Engineer: The target is an Fe-S metabolism associated domain-containing protein from Verrucomicrobiota: MNLDTRLQALTDDLAPIDDLQERLSLVVDRARRCPPLPAETRVDAHRVLGCISAVWLTAELRDGRLHFHADADSPLVRGLVVFLADFFNDRPPAEIAASETDPLAALDLLKNLSPTRRNGLTAVRQRIRALALALA

The starting binder is a nanobody, numbered sequentially along its chain: QVQLQESGGGLVQAGGSLRLSCAASGFTYSIFSAGWYRQAPGKEREFVAAISYSGRTKYADSVKGRFTISRDNAKNTVYLQMNSLKPEDTAVYYCAAREFRFFESPVYWGQGTQVTVSS

This is the structural model for those sequences.
């Protein structure tokens, strides 16, 4: 399922939920199924620059497709970065690198966040593109 | 395997009450909406009540004020309290639930429970 089709599927799922706080709660609660990054990988090399709170992002290439693993100290931020990672996971690096999509913005998940948190999540989205370009 | 199991149906006299339960199991992710539908013989399945992840409710006009939907997220169970029952409430009642699976969020249906309201 390519990234454009993924975005449409997520939009169809979340459109029945008019309450943006409820959408956010679903995203945060879903992230609890994602295992945390092991302590040995929560290192400065994996930190996303431009985030005030700690956010880590790793990427590995398997069978020509990228797999990101995100973690963060704040449950809210963790929910959002895991959501972002999952959106791009299991796609070719070239497809990820060419995408202009920000699924958090497209689903109104950034709307009620502070400017500091919004800027940090934009930095994570940009880091995903940079990692995809480096591994293409 | 995903399962929805209804219980609590039966025969009741008009004006009486029943409480339906729908126990959900086998889901990996959150159930972000759940509800009840009913189907009388020879009729199309119709909406009765729904409850969102956060507990917001919606009802068909024909049941407002008489039926109450609720959920217990710890037990993965959805309830329908049916009061002031009328013969026209006679139907098979089906539980439905939607799992947030990220890219596809399927709707699952129970097998149904019979509710019969006698005059």
């Amino acid at each position: 399922m390519n990234l454009d089709t993924r975005l449409q599927a997520l939009t169809d799922d979340l459109a029945p939920i008019d309450d943006l706080q409820e959408r956010l709660s679903l995203v945060v609660d879903r992230a609890r199924r994602c295992p945390p990054l092991p302590a040995e990988t929560r290192v400065d090399a994996h930190r996303v620059l431009g985030c005030i709170s700690a956010v880590w992002l790793t990427a590995e290439l398997r069978d020509g497709r990228l797999h990101f693993h995100a973690d963060a100290d704040s449950p809210l931020v963790r929910g959002l970065v895991v959501f972002l990672a999952d959106f791009f996971n299991d796609r070719p690096p070239a497809e990820i690198a060419a995408s202009e999509t920000d699924p958090l913005a497209a689903l109104d998940l950034l709307k009620n966040l502070s400017p500091t948190r919004r800027n940090g999540l934009t930095a994570v989205r940009q880091r995903i593109r940079a990692l995809a370009l480096a591994l293409a | 395997q995903v399962q929805l199991q209804e219980s609590g149906g039966g025969l009741v006299q008009a004006g009486g009450s029943l409480r339906l339960s729908c126990a959900a199991s086998g889901f990996t992710y959150s159930i972000f909406s759940a509800g009840w539908y009913r189907q009388a013989p020879g009729k199309e399945r119709e909406f009765v009540a729904a409850i969102s992840y956060s507990g917001r409710t919606k009802y068909a006009d024909s049941v407002k004020g008489r039926f109450t939907i609720s959920r217990d997220n710890a037990k993965n169970t959805v309830y329908l309290q049916m009061n002031s029952l009328k013969p026209e409430d006679t139907a098979v009642y089906y539980c439905a639930a939607r799992e947030f699976r990220f890219f596809e969020s399927p709707v699952y249906w129970g097998q149904g429970t019979q509710v019969t309201v006698s005059s």

Where does it sit?

Analyst: On a mostly helical surface. Its CDR3 loop lays Phe100, Phe102 and Phe103 over a hydrophobic patch around target Leu10, while Arg98 and Ser105 engage target Asp13. CDR1 meets target Leu26, Arg30 and Arg33, and CDR2 gathers around target Glu22. All structures and binding effects here come from computation, not measurement.

Engineer: Would Thr28→Ser with Arg56→Leu hurt the binder's grip?

Analyst: Yes, predicted binding weakens sharply. Thr28 in CDR1 has a backbone hydrogen bond to target Arg33, and Arg56 in CDR2 only grazes target Glu22. The mutant cannot be placed reliably, a loss those modest contacts don't explain.

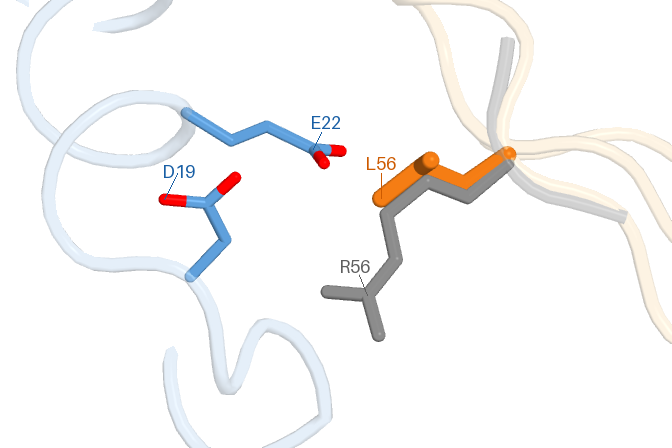
Arg56→Leu overlaid on the earlier pose, with the old side chain gray, the new one orange, and target Asp19 and Glu22 blue. Dashes in these pictures mark polar contacts in a single prediction; the text counts only contacts that most of the models share.

Engineer: How does affinity change with Phe100→Leu and Phe103→Leu?

Analyst: Predicted affinity falls steeply. Phe100 rests against target Leu10, Leu14, Leu26 and Arg30, and Phe103 against target Met1, Arg6, Leu10 and Phe87. The leucines give no dependable complex, suggesting that at least one of these positions needs a broad ring as well as hydrophobicity.

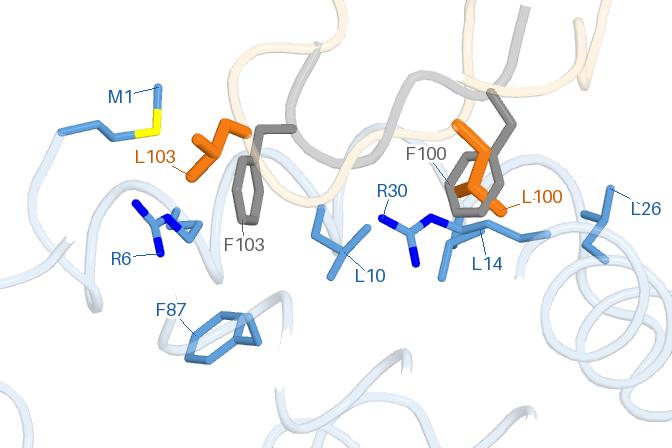
Phe100→Leu and Phe103→Leu beside target Leu10, Leu14, Leu26 and Phe87.

Engineer: Would ordering Tyr53→His with Phe103→Asn give me a better binder?

Analyst: No, a far worse one is predicted. Tyr53 in CDR2 covers target Glu22, Ser25 and Leu26, and the mutant's placement is uncertain. A smaller ring there and a polar amide at 103 could each sacrifice nonpolar contact.

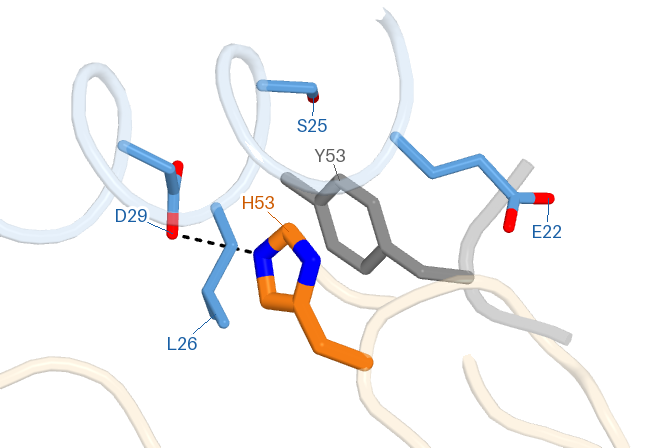
Tyr53→His near target Glu22, Ser25, Leu26 and Asp29.

Engineer: I'm thinking about Ser30→Pro and Ser54→Gly. Worth it?

Analyst: Probably, yes. A large gain in binding is predicted. In CDR1, Ser30 only brushes the target, whereas proline nestles against target Leu26, Asp29, Arg30 and Arg33 and may stiffen the loop. Gly54 in CDR2 gives up serine's packing on target Glu22 but has a backbone hydrogen bond to it, and Thr28 loses its bond to target Arg33. Either substitution may contribute, and this mutant becomes the current lead.

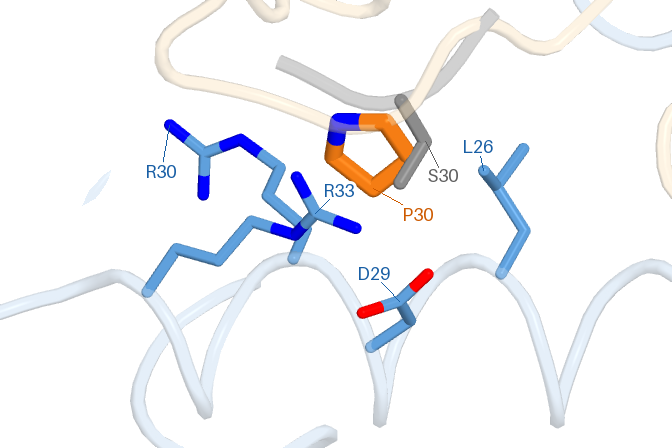
Ser30→Pro beside target Leu26, Asp29, Arg30 and Arg33.

Engineer: Are Phe32→Trp and Phe103→Val likely to make the current lead stickier?

Analyst: No, it is predicted to be much less sticky. Phe32 in CDR1 lies against target Asp13, Ile17 and Leu26, where tryptophan may be too bulky, while valine may fall short of Phe103's patch. No trustworthy arrangement emerges to distinguish these explanations.

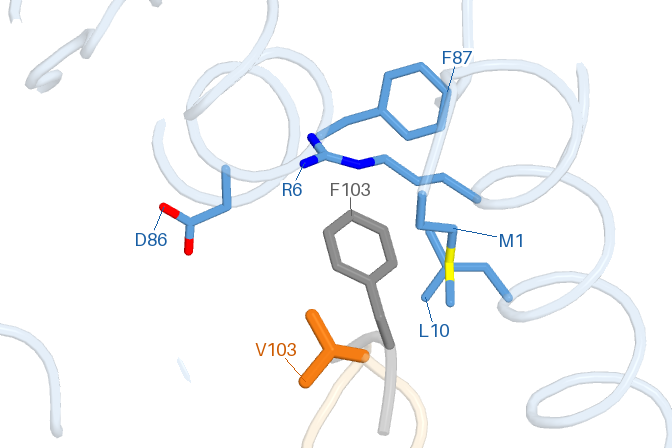
Phe103→Val overlaid on the earlier pose, near target Met1, Arg6, Leu10 and Phe87.

Engineer: Is Thr28→Asn with Phe102→Tyr likely to hurt the interaction?

Analyst: Yes, it is expected to hurt badly. Position 28 skims target Arg33 either way. Phe102 contacts target Leu10, Arg30, Phe83, Asp86 and Phe87; tyrosine adds a hydrogen bond to the target's Phe83 backbone but loses the Phe87 contact. Its hydroxyl may fit this largely nonpolar spot poorly.

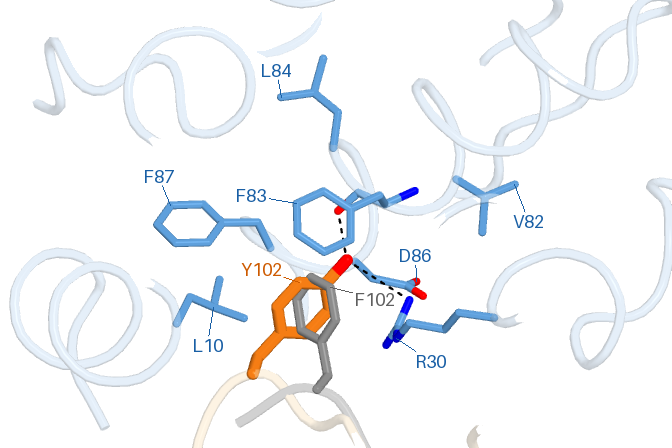
Phe102→Tyr among target Leu10, Arg30, Phe83, Asp86 and Phe87.

Engineer: Would Tyr29→Asp with Pro30→Tyr loosen the grip?

Analyst: Yes, modelled binding drops greatly, with no clear docking position. Aspartate removes the ring lying on target Arg30, and tyrosine may crowd the space that compact proline fills.

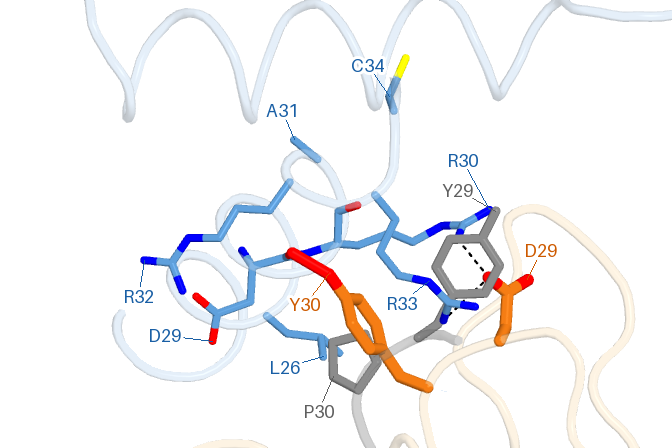
Tyr29→Asp and Pro30→Tyr near target Leu26, Asp29, Arg30 and Arg33.

Engineer: Describe the affinity change from Thr28→Lys and Tyr53→Leu.

Analyst: Predicted affinity plunges, and the geometry becomes uncertain. In the current lead, Tyr53 hydrogen-bonds to target Asp29, which leucine's side chain cannot do. Lysine might also be repelled by nearby target Arg33.

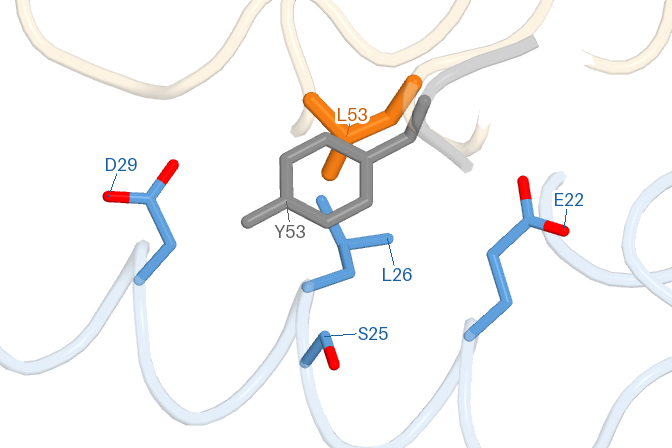
Tyr53→Leu beside target Glu22, Ser25, Leu26 and Asp29.

Engineer: Would Phe103→Glu with Ser105→Tyr be a better binder to order?

Analyst: No, it is computed to be much worse, with no convincing fit. Glutamate brings charge to Phe103's hydrophobic patch, and tyrosine is probably too long to reproduce serine's hydrogen bond to target Asp13.

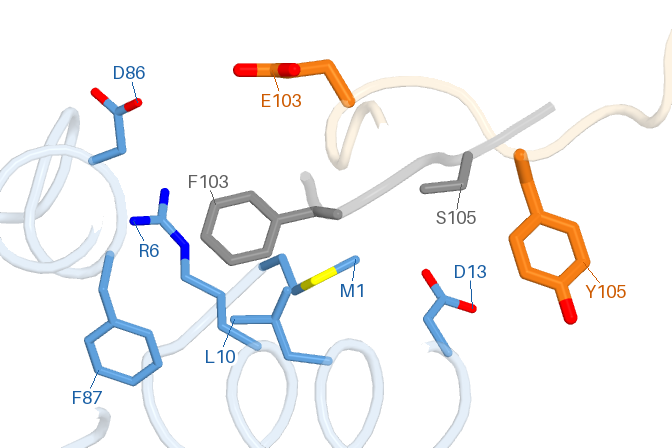
Phe103→Glu and Ser105→Tyr overlaid on the earlier pose, near target Leu10, Asp13 and Phe87.

Engineer: Are Tyr29→Gly, Pro30→Asp and Ser105→Tyr worth trying?

Analyst: Probably not; binding is predicted to fall heavily. The mutant has no reliable placement. It removes both CDR1 rings touching target Arg30, risks repulsion from target Asp29, and replaces the serine bonded to target Asp13.

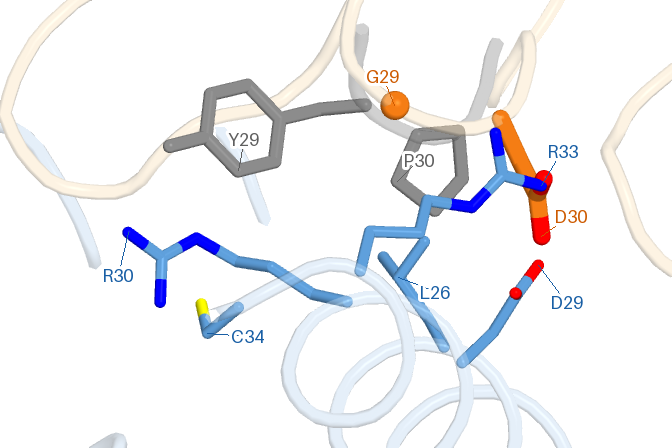
Tyr29→Gly and Pro30→Asp overlaid on the earlier pose, near target Asp29, Arg30 and Arg33.

Engineer: Might Tyr53→Asp, Arg98→Ser and Phe100→Gly make it stickier?

Analyst: No, far less sticky, by prediction. Two rings on target Leu26 disappear, as does the charge that forms a salt bridge with target Asp13. Any of these losses could explain why no credible complex emerges.

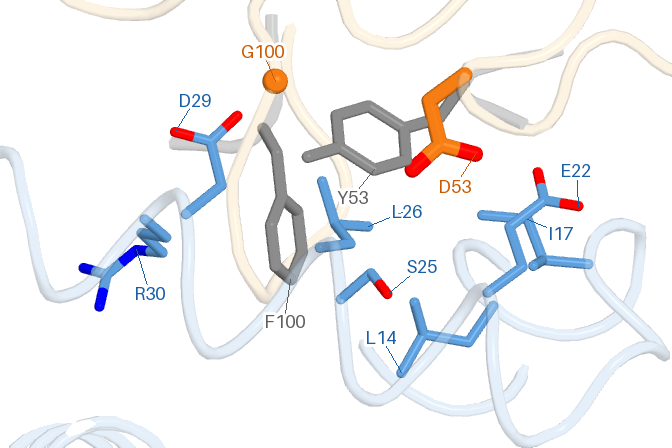
Tyr53→Asp and Phe100→Gly overlaid on the earlier pose, near target Leu14, Glu22 and Leu26.

Engineer: Would Pro30→Arg with Tyr53→Glu harm the interaction?

Analyst: Yes, severe harm is predicted. The new contacts are uncertain, but the charges look mismatched: arginine replaces a proline touching target Arg30 and Arg33, and glutamate replaces a tyrosine bonded to target Glu22 and Asp29.

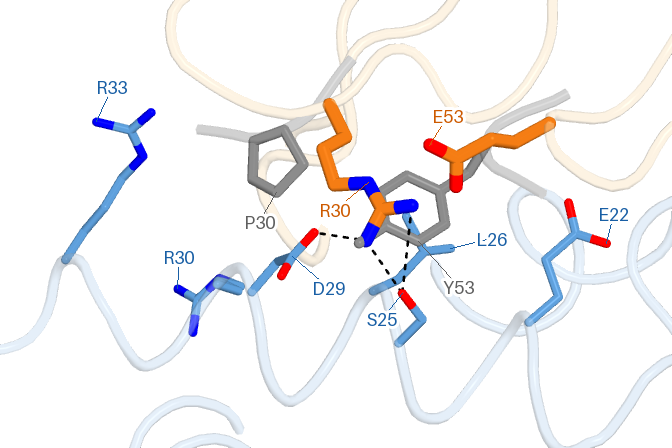
Pro30→Arg and Tyr53→Glu beside target Glu22, Asp29, Arg30 and Arg33.

Engineer: Would Arg56→Lys with Arg98→Gln weaken the grip?

Analyst: Yes, weaker binding is expected. In the current lead, Arg56 forms a salt bridge with target Asp18, and lysine preserves it. Neutral Gln98 hardly reaches target Asp13, making that lost bridge the likelier cause. Phe103 also slips off target Leu10.

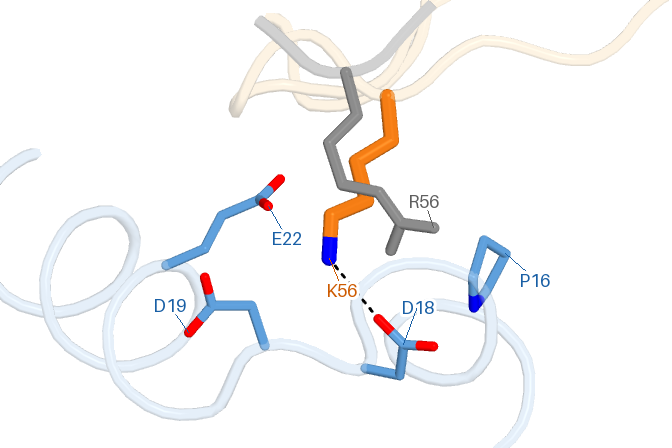
Arg56→Lys near target Pro16, Asp18, Asp19 and Glu22.

Engineer: What happens to affinity with Pro30→Thr and Phe103→Gln?

Analyst: Predicted affinity drops sharply, and where the mutant sits is unclear. Threonine may not match proline's rigid fit against target Leu26 and Arg30, and polar glutamine probably suits target Leu10 and Phe87 less well than an aromatic ring does.

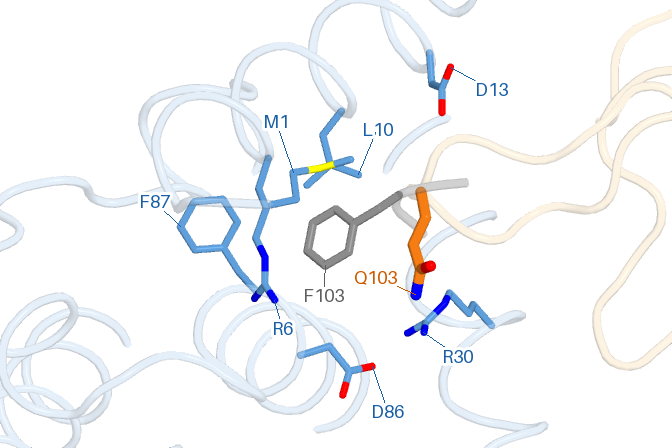
Phe103→Gln overlaid on the earlier pose, near target Met1, Arg6, Leu10 and Phe87.

Engineer: Would ordering Tyr29→Phe with Phe32→Ile give me a better binder than I have now?

Analyst: Yes, a better one is predicted. Phe29 keeps the contact with target Arg30 and adds target Arg33, perhaps lying better along their nonpolar stems without the hydroxyl. Ile32 retains target Asp13 and Leu26 but leaves target Ile17. Neither substitution is isolated, and both enter the current lead.

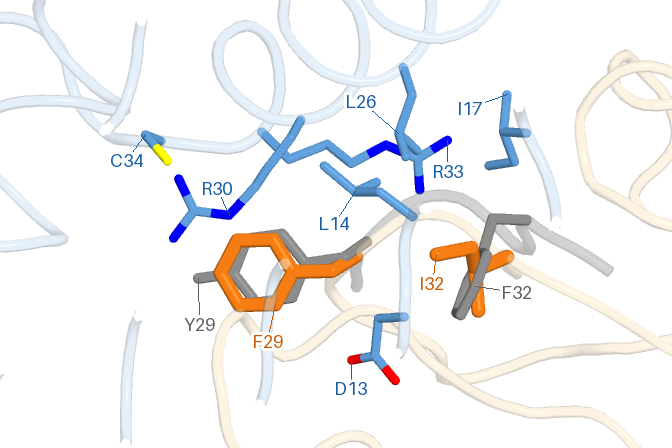
Tyr29→Phe and Phe32→Ile beside target Asp13, Ile17, Leu26, Arg30 and Arg33.

Engineer: Is Arg56→Lys with Thr57→Ala worth making?

Analyst: Not for binding; little change is expected. Lysine keeps the positive charge and the salt bridge to target Asp18, and neither residue at 57 touches the target consistently. The current lead stays as it is.

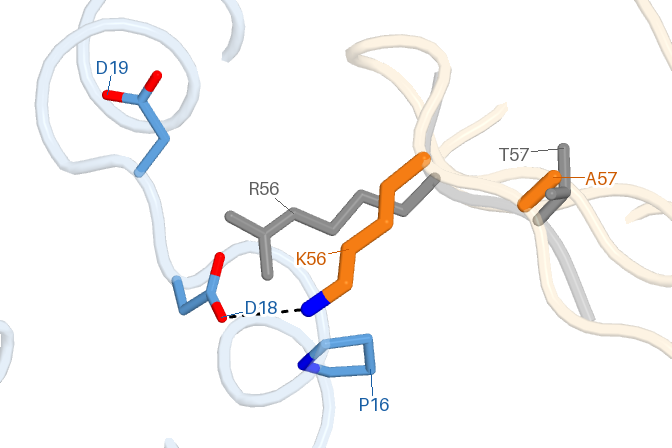
Arg56→Lys and Thr57→Ala, shown with target Pro16, Asp18 and Asp19.

Engineer: Are Ile32→Met and Ser105→Gly likely to make it stickier?

Analyst: No, the prediction is much less sticky. Methionine meets target Asp13 and Leu26 as isoleucine does, but glycine drops serine's hydrogen bond to target Asp13 and may loosen CDR3. Binder Tyr53 also loses its hold on target Ser25 and Asp29. New contacts from Arg56 to target Pro16 and from Phe100 to target Arg30 apparently don't compensate.

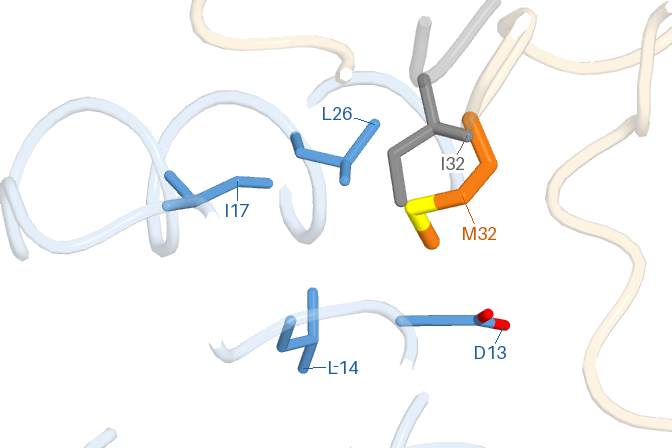
Ile32→Met near target Asp13, Leu14, Ile17 and Leu26.

Engineer: Are Thr57→Ala, Phe102→Gly and Val107→Thr likely to hurt the interaction?

Analyst: No, they are predicted to help. Positions 57 and 107 have no consistent target contact before or after, and Gly102 only grazes target Leu10, Asp13 and Arg30. Losing the ring's contacts doesn't explain a gain, but glycine may let CDR3 settle differently: binder Arg101 gains a backbone hydrogen bond to target Arg30. Phe29 also reaches target Cys34. No single substitution can take the credit, and all three enter the current lead.

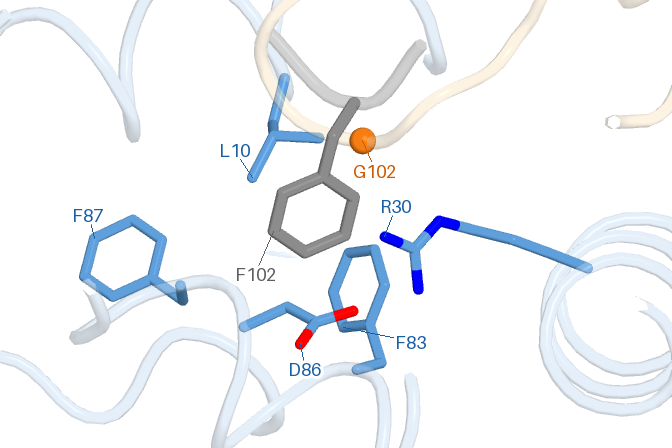
Phe102→Gly with target Leu10, Arg30, Phe83, Asp86 and Phe87.

Engineer: Which design comes out best overall?

Analyst: That one, carrying Tyr29→Phe, Ser30→Pro, Phe32→Ile, Ser54→Gly, Thr57→Ala, Phe102→Gly and Val107→Thr. It is predicted to bind far better than the start, with a confidently modelled interface. Its sequence is: QVQLQESGGGLVQAGGSLRLSCAASGFTFPIISAGWYRQAPGKEREFVAAISYGGRAKYADSVKGRFTISRDNAKNTVYLQMNSLKPEDTAVYYCAAREFRGFESPTYWGQGTQVTVSS

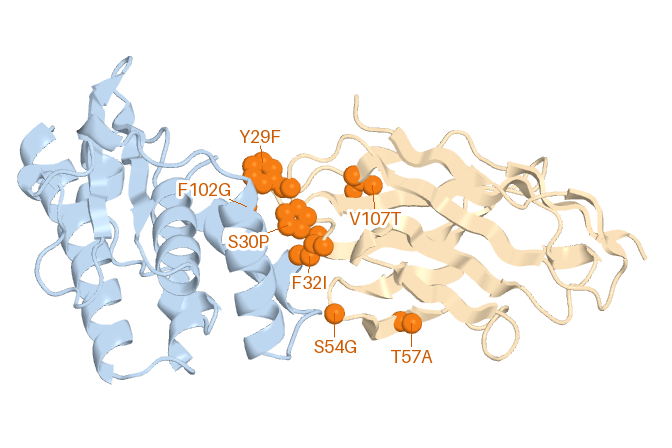
The whole final complex, with the target pale blue, the binder pale orange, and side chains that differ from the start as orange spheres.

Engineer: So what does this target want from a binder?

Analyst: Every mutant combines substitutions, so each position's needs are inferred. The predictions favor phenylalanines at binder 100 and 103, covering the hydrophobic patch around target Leu10, while the ring at 102 is dispensable. In CDR1 they favor an aromatic ring at 29 and proline at 30 against target Arg30 and Arg33, with a moderately sized hydrophobic residue at 32 on target Leu26.

The target's acidic residues want polar partners: binder Arg98 and Ser105 for Asp13, binder Tyr53 for Asp29, and arginine or lysine at 56 for Asp18. The predictions argue against smaller or polar side chains at 100 and 103, bulk or charge at 30, acids at 53, and giving up either bond to target Asp13.